# Side-chain edits in a nanobody directed at a Shewanella cyclic di-GMP-binding protein

The target was a cyclic diguanosine monophosphate-binding protein from Shewanella, or possibly one domain of it. Its site combined a strand and adjoining loop, which offered backbone hydrogen bonds, with a hydrophobic patch on nearby helices. All structures and outcomes described here were computed, and none was checked by experiment.

Target sequence: MKDKALVIDERRHFSRILFAASASIHQGENQWQTTILDLSLNGALVEEPVRFSHTGEPITLSFTLQGSDIELQMETELVHQRNHQLGLKCNIIDVDSISHLKRIVELNLGDASILNRELALFVEKHHSAD

Starting nanobody sequence: QVQLVESGGGLVQAGGSLKVSCAASGRTSSILIIAWFRQAPGKEREFVSGILMGDITHYADSVKGRFTISRDNTKNTVSLQMDSLKPEDTAVYYCAAALRIRAGRIPESLFDYWGQGTQVTVSS

Co-folded model of the target and the binder:
Amino acid sequence: MKDKALVIDERRHFSRILFAASASIHQGENQWQTTILDLSLNGALVEEPVRFSHTGEPITLSFTLQGSDIELQMETELVHQRNHQLGLKCNIIDVDSISHLKRIVELNLGDASILNRELALFVEKHHSAD
Amino acid sequence: QVQLVESGGGLVQAGGSLKVSCAASGRTSSILIIAWFRQAPGKEREFVSGILMGDITHYADSVKGRFTISRDNTKNTVSLQMDSLKPEDTAVYYCAAALRIRAGRIPESLFDYWGQGTQVTVSS
């Protein structure tokens, strides 16, 4: 059985929001400023910063939603680097950051309830490349 | 800070049932996961079951179908109903709380807050 299964990857789908925001990324002791291009519970696409140099260490993505003093943080791994963009896959996220993400989803989609299902998918074994 | 106190452990015959409970206090609104781990003598501590914000439940394969985790938000209490108990379930059961989630699994290192444990003994 080597045929491509149409439904194998549907259970790991995460909603992506086109979301432009200033952000920073940290890797070890290095820090860069960047812009988020899209965002989901599973990660983010960001502009590649000037002089970015990947060491293989985790990359922390951070930003603050306008009108809030709470910082959204994701511990990520770099999964692609091309066309002056970095694809960051989220490995760890905390409660404050999830609250921020819910607010972003509600402002953009009018309803954050989809994140409850996506949180279940996030904790299950998954390897979704975006 | 978060404090966790387990209760309800004891001795039960194989095939029987037991309910353990975890009472959380302190900064409970920051908790994303309350989970049960267990440690049998001479073994490493292992994940048993967890409940995520929004009542999403997760179970280790060895207990799926026999154990049920539930939450009572009015009392900040999470309970583990253990049915069809086997001698292999004998362990100290620990309640733990995490303020973070990790993709793909629920590792012990995610949990910063731990209770003292409650003994569950299943006799043959």

In the starting complex, binder CDR3 residues L99, I101, A103 and G104 formed backbone hydrogen bonds with target V95, I93, N91 and F122, respectively. Binder L52, H58, I101 and I106 surrounded target V123. Each candidate was made by editing the binder in the best design so far and was judged against that design.

## I56→V and G104→I

The first candidate combined I56→V in CDR2 with G104→I in CDR3 and was predicted to destabilize the complex greatly. Binder I56 had rested on target A120, and G104 had bonded to the backbone of target F122. No reliable pose emerged. A branched side chain may not have fitted in the glycine's place, although the edits were not separated. Neither was kept.

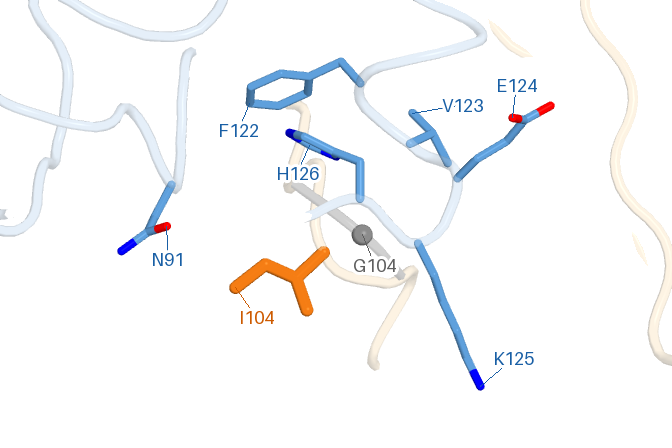
G104→I overlaid on the earlier pose, with the old residue gray, the new one orange and target residues, including N91, F122 and V123, blue. Only one of the repeated predictions is pictured each time, with dashes for its possible hydrogen bonds; the text follows the consensus of the predictions, so the two can differ.

## L32→A and I101→L

Together, L32→A in CDR1 and I101→L in CDR3 were predicted to be helpful, and both were carried forward. Binder L32 had lain against target V95 and I98, whereas alanine only grazed V95. L101 retained the backbone bond to target I93 and contact with I98, F122 and V123. Binder M53 now met target V95 and I98, and binder I56 reached target L119, suggesting that the edits let CDR2 settle onto the hydrophobic patch.

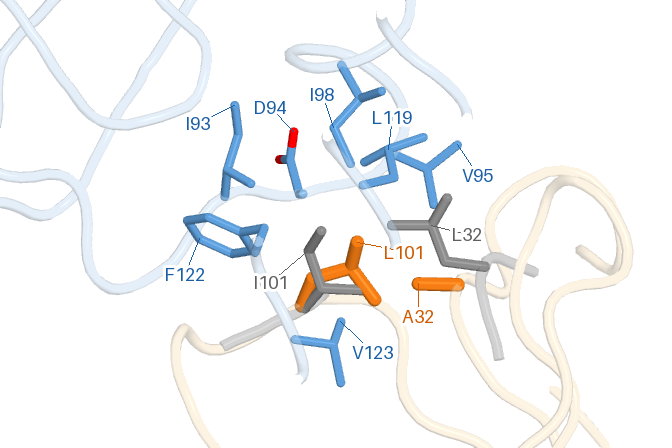
I101→L and L32→A beside target I93, V95, I98, F122 and V123.

## L99→P and L101→F

The CDR3 edits L99→P and L101→F were predicted to be very harmful and were discarded. Binder L99 by now only brushed target D94 and V95, and proline restored the backbone bond to V95. F101 kept the leucine's contacts and added packing against target I93 and L119. These apparent gains did not explain the outcome.

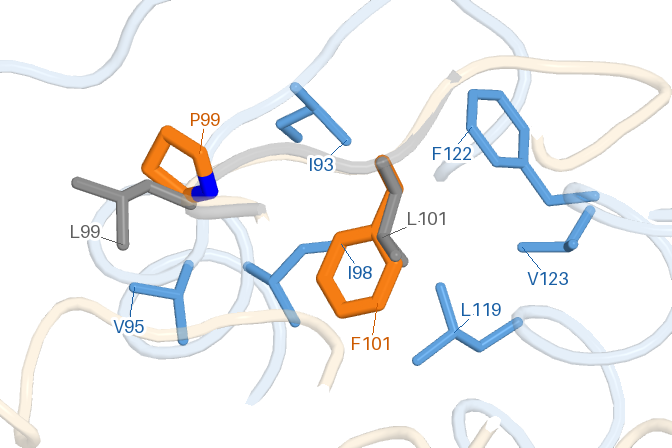
L101→F and L99→P with target I93, V95, I98, L119 and F122.

## H58→R

On its own, H58→R in CDR2 was predicted to stabilize the complex, and it joined the best design so far. Like histidine, arginine leaned on target V123, but it also hydrogen-bonded to that residue's backbone. Its longer, flexible side chain probably brought a donor within reach of the carbonyl oxygen.

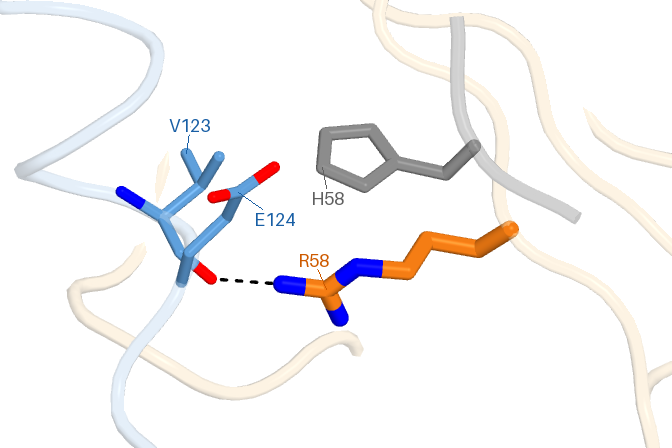
H58→R next to target V123 and E124.

## I31→L and R100→P

Pairing I31→L in CDR1 with R100→P in CDR3 was predicted to be strongly destabilizing, so neither was retained. Binder I31 had scarcely reached target V95, while R100 had lain across target I92 and D94. The candidate could not be placed with confidence. Proline lacks arginine's reach and restricts the backbone, which may have disturbed CDR3, though a contribution from I31→L could not be excluded.

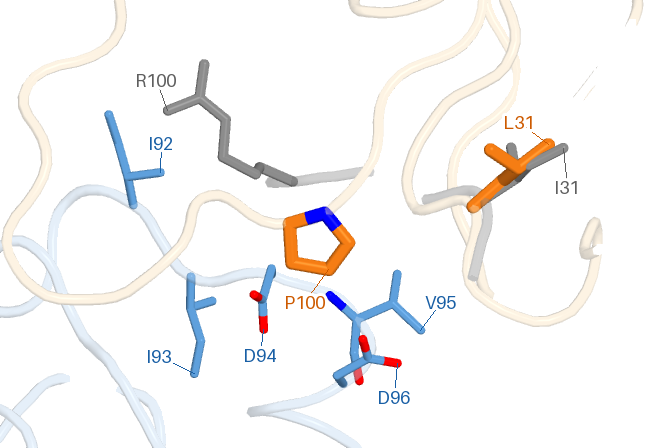
R100→P and I31→L superimposed on the earlier pose, near target I92, D94 and V95.

## R58→W

The single CDR2 edit R58→W was predicted to do substantial harm, and arginine stayed. Both the hydrogen bond and the packing with target V123 disappeared, and tryptophan found no lasting contact. The rigid indole was presumably unable to reach the target backbone as arginine had.

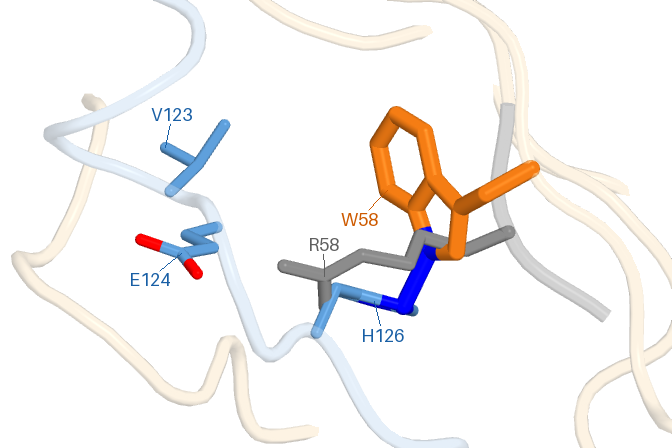
R58→W with target V123, E124 and H126.

## P107→V and L110→G

A candidate carrying P107→V and L110→G in CDR3 was predicted to stabilize the complex and became the best design so far. Neither position touched the target steadily before or after, but binder R100 gained a salt bridge with target E75. The effect was probably indirect: removing a proline and adding a glycine may have freed the loop to position R100 more favorably.

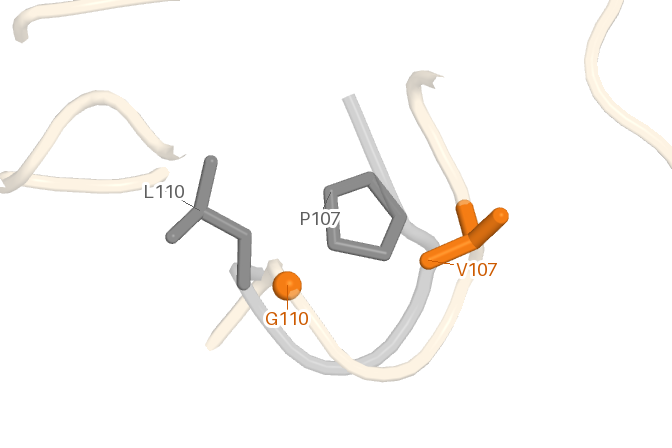
P107→V and L110→G, with the old binder laid onto the new pose and no target residue near enough to draw.

## S29→D and L52→N

With S29→D in CDR1 and L52→N in CDR2, the complex was predicted to be much less stable, and both edits were dropped. Binder S29 had been at the fringe of target V95, whereas L52 had helped cover target V123. No dependable pose was found. A polar amide would plausibly suit that valine poorly, but the new charge at position 29 could also have mattered.

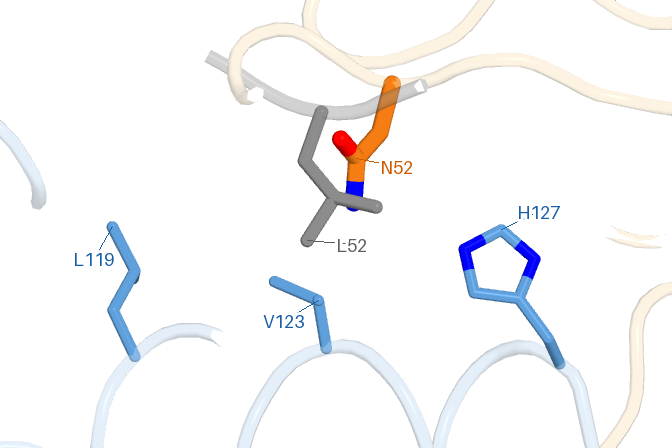
L52→N near target L119, V123 and H127.

## L101→Y and R102→Y

Introducing L101→Y and R102→Y into CDR3 was predicted to be severely harmful, and the candidate was set aside. Binder L101 had nestled among target I98, F122 and V123, with R102 against target I92. The new arrangement was uncertain. Both candidates with an aromatic residue at 101 had now fared badly, hinting at limited room, although each carried a second edit.

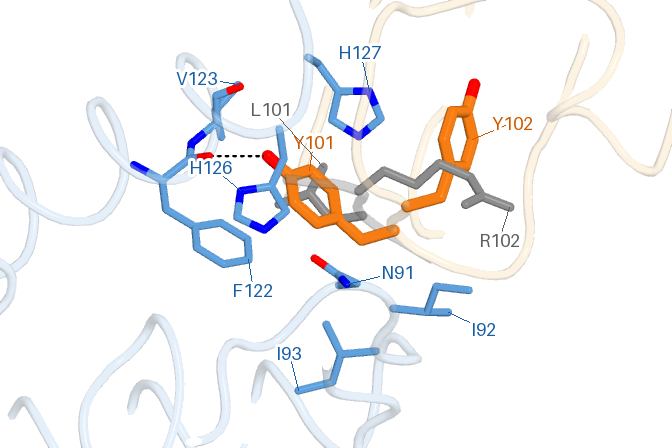
L101→Y and R102→Y beside target I92, I93, F122 and V123.

## M53→R, R102→I and G104→Y

The combination of M53→R in CDR2 with R102→I and G104→Y in CDR3 was predicted to destabilize the complex markedly and was not adopted. The original residues had engaged target V95 and I98, I92, and the F122 backbone, respectively. Without a trustworthy pose, the cause remained open, but charge on the hydrophobic patch and bulk at 104 were both plausible.

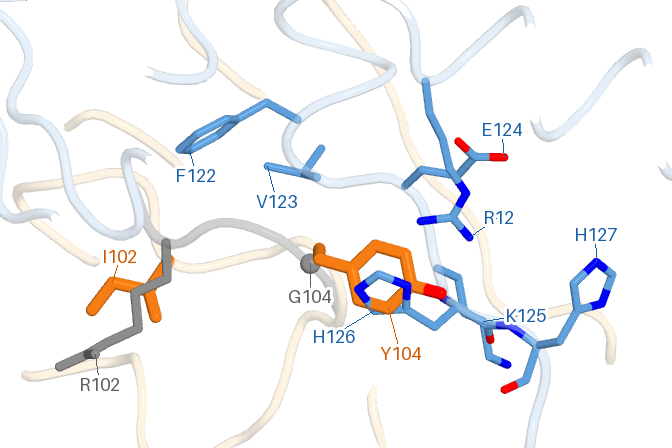
G104→Y and R102→I placed on the earlier pose, with target F122 through H127.

## R100→E and A103→G

Considerable harm was predicted from the CDR3 pair R100→E and A103→G, which was rejected. Binder E100 still lay against target I92 and D94, but the salt bridge to target E75 was gone, and the like charges may have repelled. G103 kept the backbone bond to target N91 but, lacking alanine's methyl group, no longer packed against N91 or F122. Either loss could have contributed.

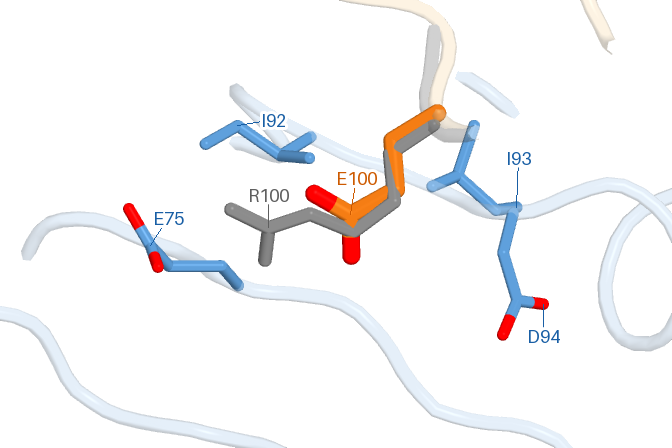
R100→E with target E75, I92, I93 and D94.

## S30→F, R58→F and G104→T

One edit in each CDR, S30→F, R58→F and G104→T, gave a candidate predicted to destabilize the complex sharply, and none was kept. Binder position 30 remained marginal, near target V95. R58, by this stage bonded to the backbone of target A120, gave way to a ring that touched target A120, V123 and E124 without hydrogen bonding. T104 lost the backbone bond to target F122. Extra packing, including binder L52 against target L119, apparently could not replace those bonds.

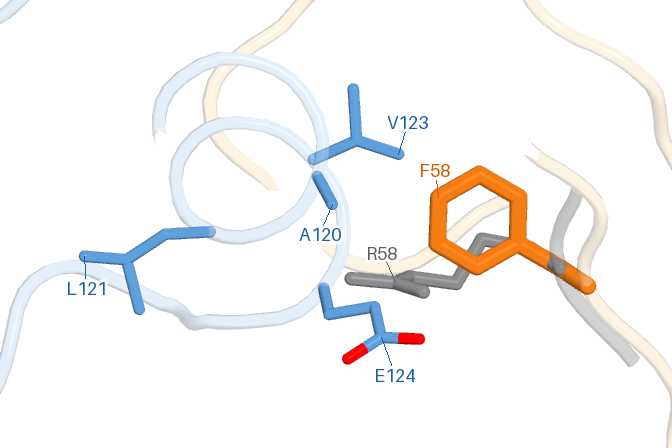
R58→F beside target A120, L121, V123 and E124.

## L99→I and G104→F

In CDR3, L99→I with G104→F was predicted to be highly harmful, leaving the best design so far unchanged. Binder position 99 stayed peripheral, while F104 lost the bond to target F122 and merely skimmed target N91 and K125. Binder R100 gained contact with target I93 but lost its salt bridge to E75, suggesting that the disturbance spread along the loop.

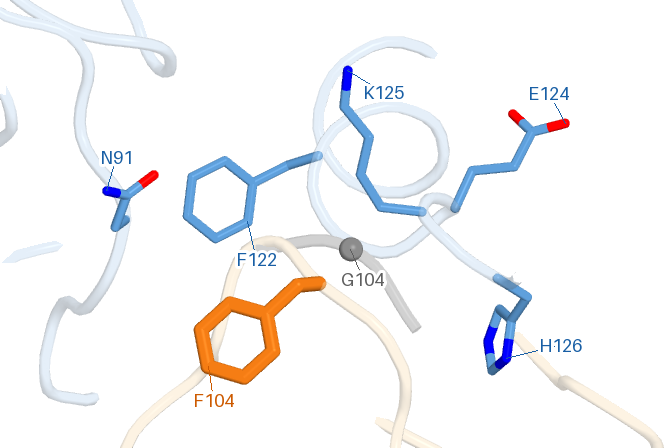
G104→F near target N91, F122 and K125.

## M53→I, G54→Y and R105→K

The edits M53→I and G54→Y in CDR2, with R105→K in CDR3, were predicted to be helpful, and all were retained. Binder I53 held the contacts with target V95 and I98 and added L119. Where glycine had made no steady contact, Y54 lay against target K102, N116 and L119, a partly polar surface suited to a ring bearing a hydroxyl. Position 105 only traded glancing contacts with target E124 and H126 for one with D130. The broader CDR2 footprint was the likeliest explanation, although no edit was isolated.

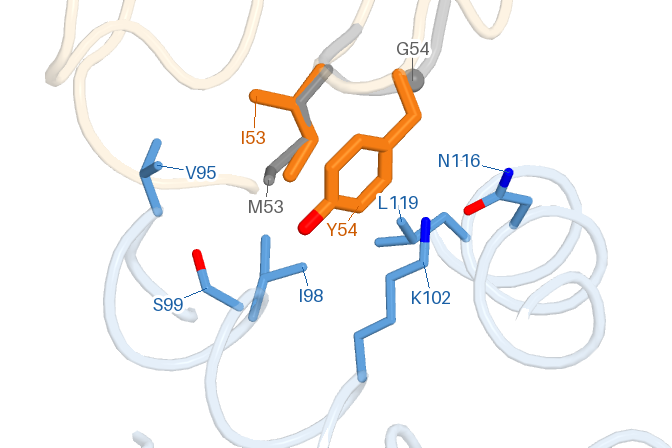
M53→I and G54→Y with target V95, I98, K102, N116 and L119.

## L52→K, L99→W and R102→H

Combining L52→K in CDR2 with L99→W and R102→H in CDR3 was predicted to destabilize the complex greatly, and the edits were discarded. Binder K52 kept leucine's contact with target V123 and hydrogen-bonded to V123, E124, H126 and H127. W99 pressed more closely on target D94, and H102 stayed on target I92 while bonding to H127 and A129. However, the pose shifted: binder I53, Y54 and I56 met target V123, Y54 left target K102 and N116, and I56 also left N116. The new bonds seemingly did not repay that displacement.

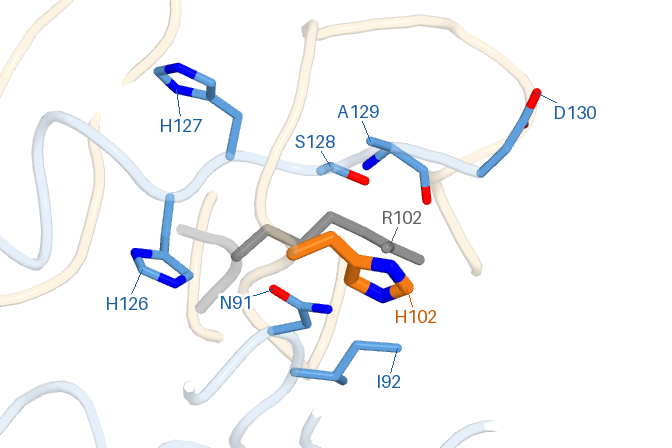
R102→H beside target I92, H127 and A129.

## The final design and the preferences of the site

The best design overall carried L32→A, M53→I, G54→Y, H58→R, I101→L, R105→K, P107→V and L110→G. It was predicted to form a far more stable complex than the starting nanobody. Its confidently modelled interface also included a hydrogen bond from binder framework residue D61 to target H127.

Final nanobody sequence: QVQLVESGGGLVQAGGSLKVSCAASGRTSSIAIIAWFRQAPGKEREFVSGILIYDITRYADSVKGRFTISRDNTKNTVSLQMDSLKPEDTAVYYCAAALRLRAGKIVESGFDYWGQGTQVTVSS

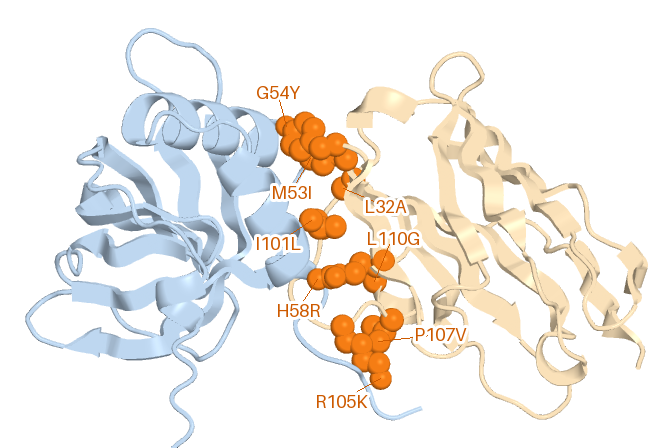
The whole final complex, with the target pale blue, the binder pale orange and side chains that differ from the start as orange spheres.

The predictions favored a CDR3 whose backbone at 101, 103 and 104 bonded to target I93, N91 and F122. The preferred residues were arginine at 100 facing target E75, leucine at 101 in the hydrophobic patch, arginine at 102 over target I92, alanine at 103 and glycine at 104, supported by the noncontacting pair V107 and G110. Elsewhere they favored aliphatic residues at 52, 53 and 56, a small residue at 32, tyrosine at 54 and a flexible hydrogen-bond donor, arginine, at 58. Only position 58 was edited alone, so the other preferences were inferred from combinations.

The predictions disfavored every candidate that replaced binder G104, placed a large aromatic residue at 58 or 101, removed arginine from 100 or 102, or made 52 or 53 polar or charged. Added contacts did not rescue candidates that broke the existing hydrogen bonds to the target backbone or shifted the pose.